The starting design is an 80-residue minibinder that lays two of its strands against strands of its target, a peptidase S24/S26A/S26B/S26C domain-containing protein from Sphingobacterium. All structures and binding outcomes described here come from computation, not from measurement.

Target sequence: MLKLTTTPSKSNVKAKCHYFEAQGNSMNNGKIYNAITDGMVLQCSEVPKDEWSAKIPELIAFSCVFMMYDGDIILKSVYYVSQDCKTITLRSLNSNKKEYPDFEIELANVRTVYIVDKRVI

Starting binder sequence: SETVQVGDTTVTFSRLGDGVYILRLPRFADVRPLVIFEFPDVDDVDVDIDPVRVGDLIIFTIIIRDKDGDVLITVTLEVN

Co-folded model of the target and the binder:
């Protein structure tokens, strides 16, 4: 579990928490335009929670970061969203299904959803 | 740059460019959360990363100061 609190002492100081660094090879599909490689910095945007039911079904094939209520943080592509929008099937972009199998999460267990907007490095 | 490690938990602070700094938080399976700091009116900073164990919890107190010693931002990170 990870909990972060920032307390700026001056009004012009900014801490940006919408960035993530990719780790390992699970999102490396070997394609120049799409691969997310180890150490790559990802600029993300949050999906406001009141927009989830409309927006999450539109995220199929996008890479997303899911911050879970249990404190876990997951970087995966959205492969499938159930018709009732209660479950999401997540997929690693690396095609090695033995190392990186698809798996399902329940949206009720998700605290925050980020869309990966671009790879910065 | 400054790195503090307690067990398997590592926190790293480093400079990315003029007035821009990064704090790398503990690693998860496929991803490591980051905090990017922008201090546009500040030439340089000092960082102090102080870990304390409280039971199963590690609390990192991270204080970033300007060259005059004035606090710019305090970050508290709780890791379990």
């Amino acid at each position: 579990m990870l909990k972060l609190t920032t307390t700026p002492s001056k009004s012009n100081v900014k801490a940006k928490c919408h960035y993530f660094e990719a780790q390992g090879n699970s999102m490396n599909n070997g394609k120049i335009y799409n691969a997310i490689t180890d150490g790559m910095v990802l600029q993300c945007s949050e999906v406001p929670k009141d927009e989830w039911s409309a927006k999450i079904p539109e995220l199929i094939a996008f890479s997303c970061v899911f911050m879970m209520y249990d404190g876990d943080i997951i970087l995966k592509s959205v492969y499938y969203v159930s018709q009732d929008c209660k479950t999401i099937t997540l997929r690693s972009l690396n095609s090695n299904k033995k190392e990186y199998p698809d798996f399902e999460i329940e949206l009720a267990n998700v605290r925050t959803v980020y869309i990966v907007d671009k790879r910065v490095i | 740059s400054e790195t503090v490690q307690v067990g398997d938990t590592t926190v790293t602070f480093s400079r990315l460019g003029d007035g821009v700094y990064i704090l790398r938080l503990p690693r998860f399976a496929d991803v490591r959360p980051l905090v990017i700091f922008e201090f546009p009116d500040v030439d340089d900073v000092d960082v102090d990363i102080d870990p304390v164990r409280v039971g199963d919890l590690i609390i990192f107190t991270i204080i970033i100061r300007d060259k005059d010693g004035d606090v710019l931002i305090t970050v508290t990170l709780e890791v379990n």

Binder strand 7, from L72 to N80, forms backbone hydrogen bonds with the target between M1 and S9. Binder strand 4 does the same between target K14 and E21, while its V31 and P33 rest against target F20 and I73. The binder loop leading into strand 4 touches target L2, Q23 and D72.

When V71→Y is introduced, the predicted complex is far weaker. The binder's valine sits in the loop before strand 7 and only grazes target S9. The tyrosine mutant cannot be placed reliably on the target, so there are no new contacts to explain the loss.

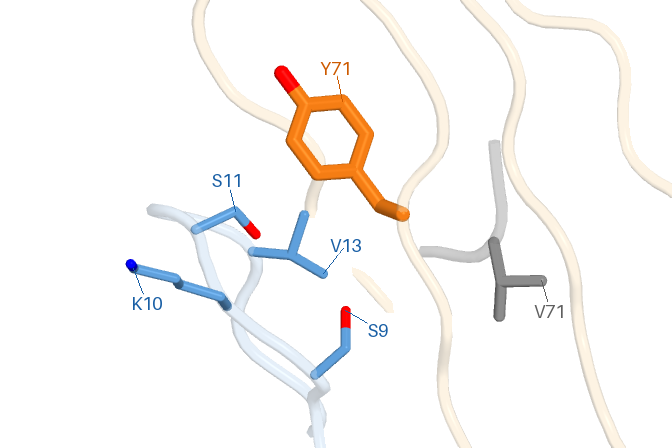
The V71→Y swap near target S9, K10 and V13, with the old side chain in gray, the new one in orange and target residues in blue. Each close-up shows one of several predicted models, with close polar atoms joined by dashes; the text follows the consensus of the predictions, so the two can differ.

With V31→L, predicted binding holds steady. Leucine keeps this strand 4 position against target F20, I73 and L75 and also reaches V65, while the salt bridge from binder D66 to target K10 disappears. The hydrophobic patch apparently accepts the longer side chain without rewarding it, and valine stays.

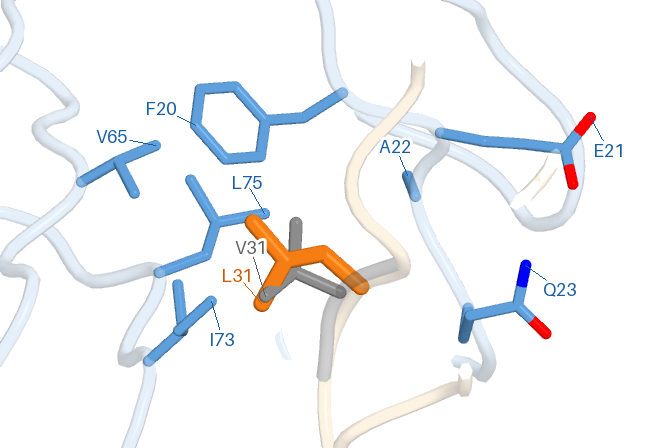
The V31→L swap among target F20, V65, I73 and L75.

The R27→T mutant shows about the same predicted affinity as the starting design. In the binder loop, arginine both lies against target Q23 and hydrogen-bonds to it. Threonine keeps only the packing, which suggests that the bond contributes little. The swap is not kept.

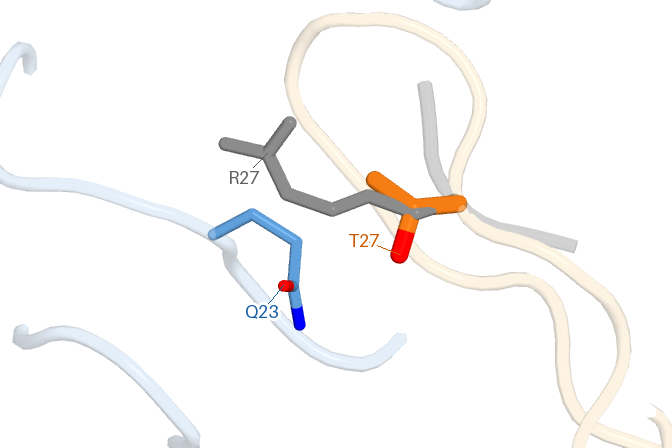
The R27→T swap beside target Q23.

The R32→V variant is expected to associate about as readily as the best design so far. Either residue in strand 4 makes a backbone hydrogen bond with target E21 and touches Q23. A main-chain bond needs no particular side chain, which may explain the tolerance. Arginine remains.

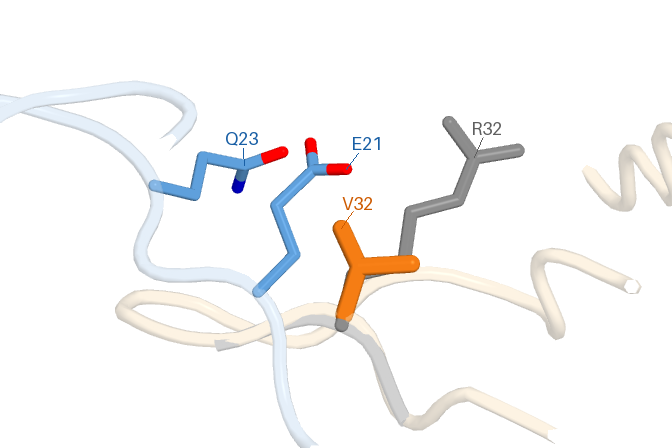
The R32→V swap next to target E21 and Q23.

When R27→Q is introduced, the modelled complex is about as tight as before. Like threonine, glutamine touches target Q23 without the hydrogen bond. Neither that bond nor the positive charge seems necessary, and the starting design still stands.

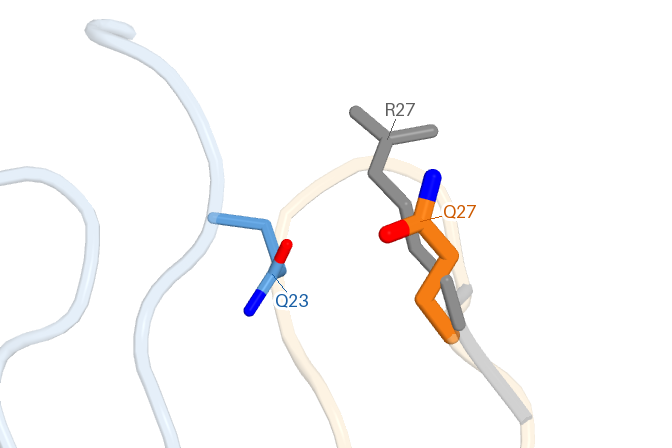
The R27→Q swap beside target Q23.

With F28→R, predicted binding improves. Phenylalanine in the binder loop lies against target L2, D72 and I73. Arginine keeps L2 and I73, which its long aliphatic stem can suit, and adds a backbone hydrogen bond with I73. Its neighbors engage too: binder A29 meets target D72, and binder D30 gains a backbone bond with target I73 and contact with I74.

A few contacts go, including the bond from binder D30 to target S26, but a better-seated loop plausibly outweighs them. This mutant becomes the best design so far.

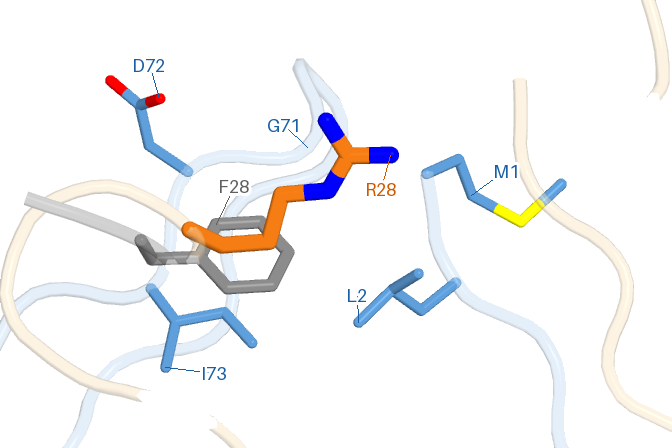
The F28→R swap near target L2, D72 and I73.

V31→L, now made alongside binder R28, lowers the predicted affinity. Leucine still touches target F20, I73 and L75, trading E21 for A22 and V65. The repositioned loop may leave less room for a larger neighbor, though the contacts do not establish this. A swap that is neutral in one background can be costly in another, and valine is retained.

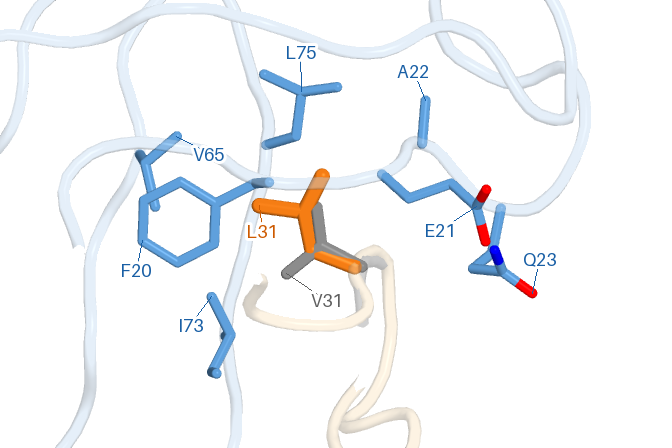
The V31→L swap in the R28 background, among target F20, A22, V65, I73 and L75.

The F37→L variant is predicted to associate more readily than the best design so far. Both side chains touch only target A15 from strand 4, so the local contacts do not explain the gain. Elsewhere, binder D66 regains its salt bridge with target K10 and binder R28 bonds to the backbone of target G71, while binder P26 and P33 lose target L2. The smaller residue may let the partners settle differently. L37 is carried forward with R28.

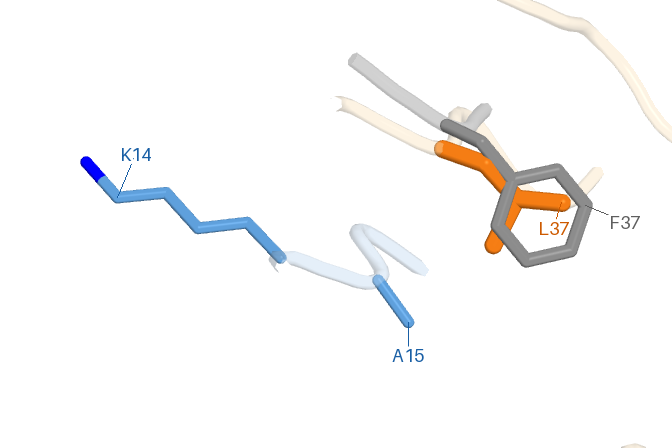
The F37→L swap beside target K14 and A15.

When V31→R is introduced, the computed complex is much weaker. Arginine hydrogen-bonds to the backbone of target Q23 and L75, but gives up F20 and E21 and brings its positive charge close to target K76. Binder D30 also loses its hold on target I74 and L75. Charge repulsion and a poor fit to the hydrophobic patch probably outweigh the new bonds, so valine stays.

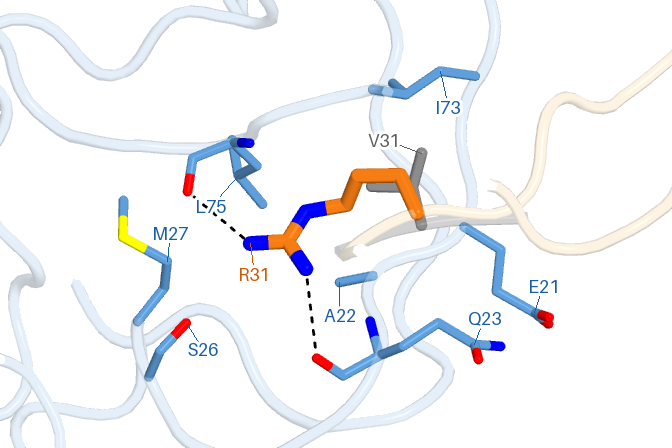
The V31→R swap near target Q23, I73 and L75.

With A29→N, modelled binding is essentially unchanged. Alanine in the binder loop already touches target D72, and asparagine adds a hydrogen bond to it. Such a bond may barely repay the cost of displacing water from both polar groups. The swap is set aside.

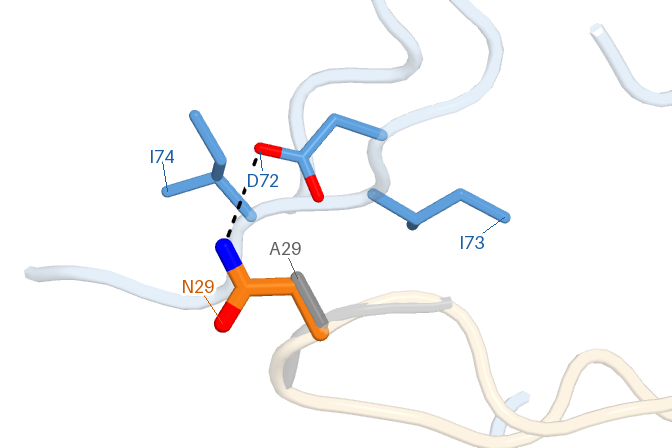
The A29→N swap next to target D72, I73 and I74.

The S14→T mutant leaves predicted affinity about where it was. This position in binder strand 2 has no lasting contact with the target as either residue, so the extra methyl group has little to act on. Serine is kept.

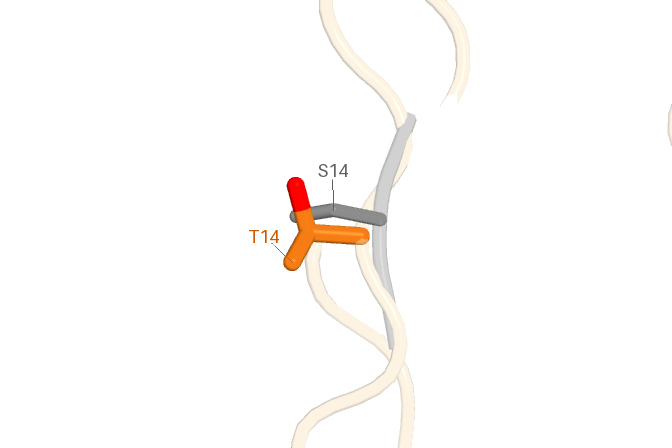
The S14→T swap, with no target residue near enough to draw.

The I36→W variant is expected to associate more readily than the best design so far. Isoleucine in strand 4 makes a backbone hydrogen bond with target K16 and rests on Y19. Tryptophan preserves both and extends its packing to K16 and V120. Its broad ring probably covers nonpolar surface that isoleucine cannot reach.

Binder P26 and P33 also recover target L2, while binder R28 loses its bonds to the backbone of target G71 and I73. W36 joins R28 and L37.

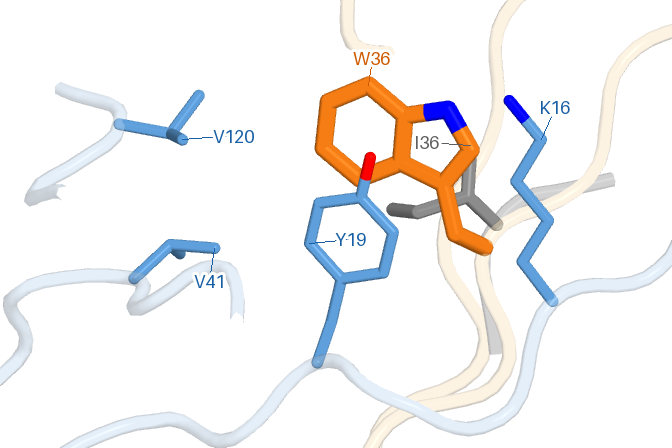
The I36→W swap among target K16, Y19, V41 and V120.

When R28→L is introduced, the predicted complex is weaker. Leucine touches target L2 and I73 just as arginine does, but binder A29 loses target D72, and binder D30 loses its backbone bond with target I73 and its contact with I74. These contacts first appeared with arginine, suggesting that its value lies in how it positions the loop. R28 stays.

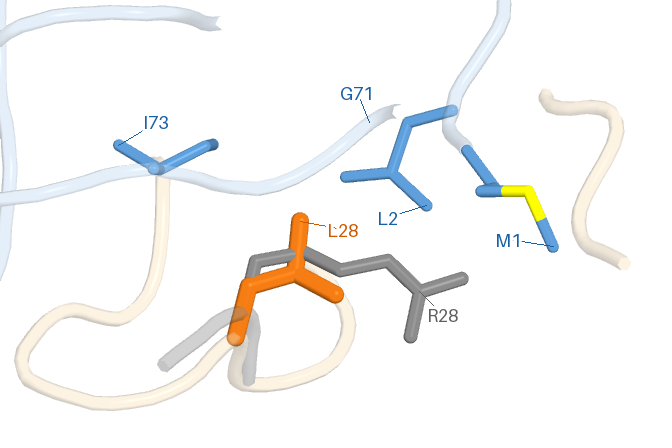
The R28→L swap near target L2, G71 and I73.

With N80→R, predicted binding stays level. The binder's last residue closes strand 7 with a backbone hydrogen bond to target M1, and arginine makes the same bond without adding a contact. Asparagine remains.

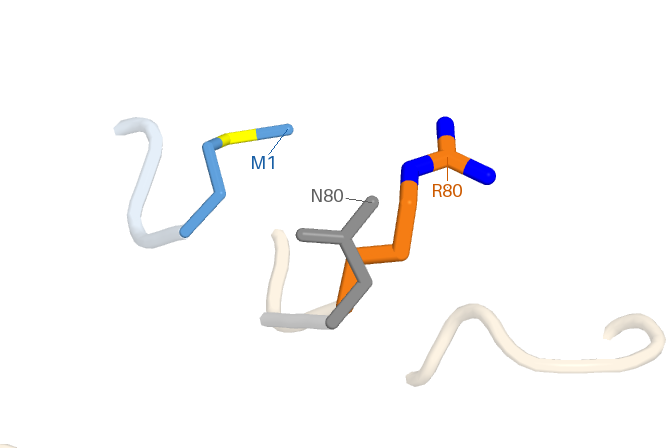
The N80→R swap beside target M1.

The L72→W mutant shows a large drop in predicted affinity. Leucine opens strand 7, with a backbone hydrogen bond to target S9 and packing against K10 and V13. With tryptophan, the binder adopts a different pose in which this position has no consistent target contact. The ring is probably too bulky for the original site, and leucine is retained.

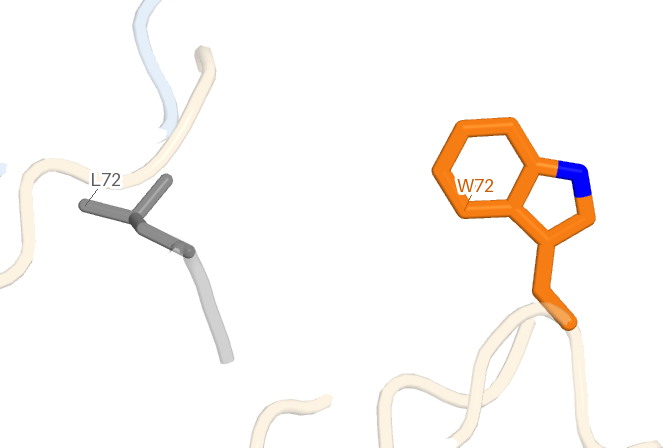
The L72→W swap, with the old binder laid onto the new pose and no target residue near enough to draw.

The R28→W variant is predicted to associate less readily than the best design so far. Tryptophan keeps target L2 and I73, adds D72 and hydrogen-bonds to the backbone of G71. Yet binder A29 and D30 lose the same contacts as with leucine. Phenylalanine, leucine and tryptophan all lack these neighboring contacts, which supports the inference that the seating of the loop matters more than packing by this one side chain. Arginine stays.

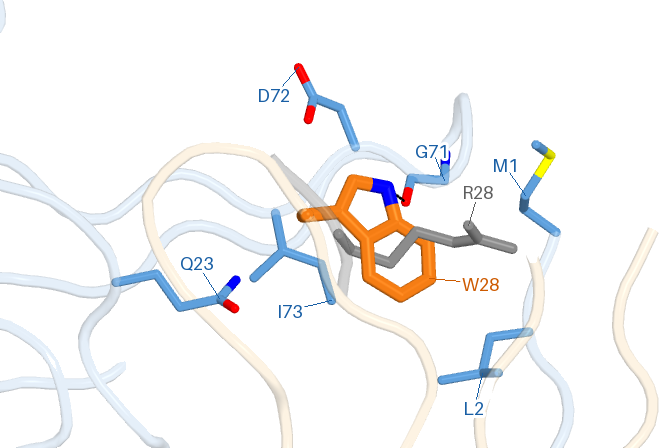
The R28→W swap near target L2, G71, D72 and I73.

The best design overall carries F28→R + I36→W + F37→L. It is predicted to bind far better than the starting design, and its interface is modelled with confidence.

Final binder sequence: SETVQVGDTTVTFSRLGDGVYILRLPRRADVRPLVWLEFPDVDDVDVDIDPVRVGDLIIFTIIIRDKDGDVLITVTLEVN

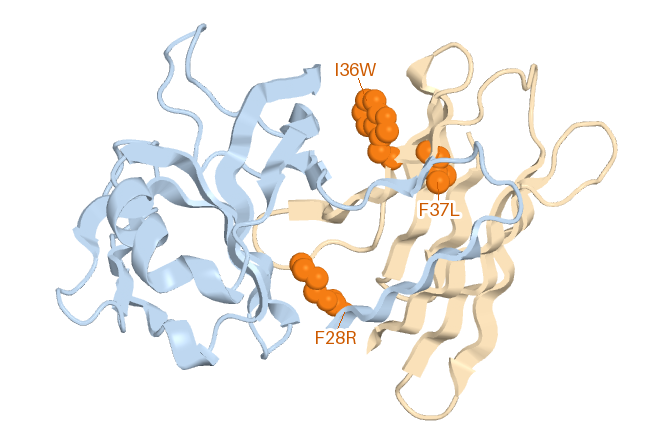
The whole final complex, with the target in pale blue, the binder in pale orange and the side chains that differ from the start as orange spheres.

The predictions favor a binder that keeps both strand pairings, with strand 7 along target M1 to S9 and strand 4 along target K14 to E21. On this framework they favor a compact valine at binder position 31 against target F20, I73 and L75, a broad tryptophan at 36 over target K16, Y19 and V120, and leucine over phenylalanine at 37 beside target A15. Arginine is preferred at binder position 28, apparently because it seats A29 and D30 against target D72 to I74. Binder positions 14, 27, 29, 32 and 80 tolerate the swaps tried, with no clear gain.

The predictions argue against the hydrophobic replacements tried at binder position 28, against arginine at 31 near target K76, and against leucine at 31 once R28 is present. They also disfavor large aromatic rings at binder positions 71 and 72, where the original valine and leucine lie along target S9, K10 and V13.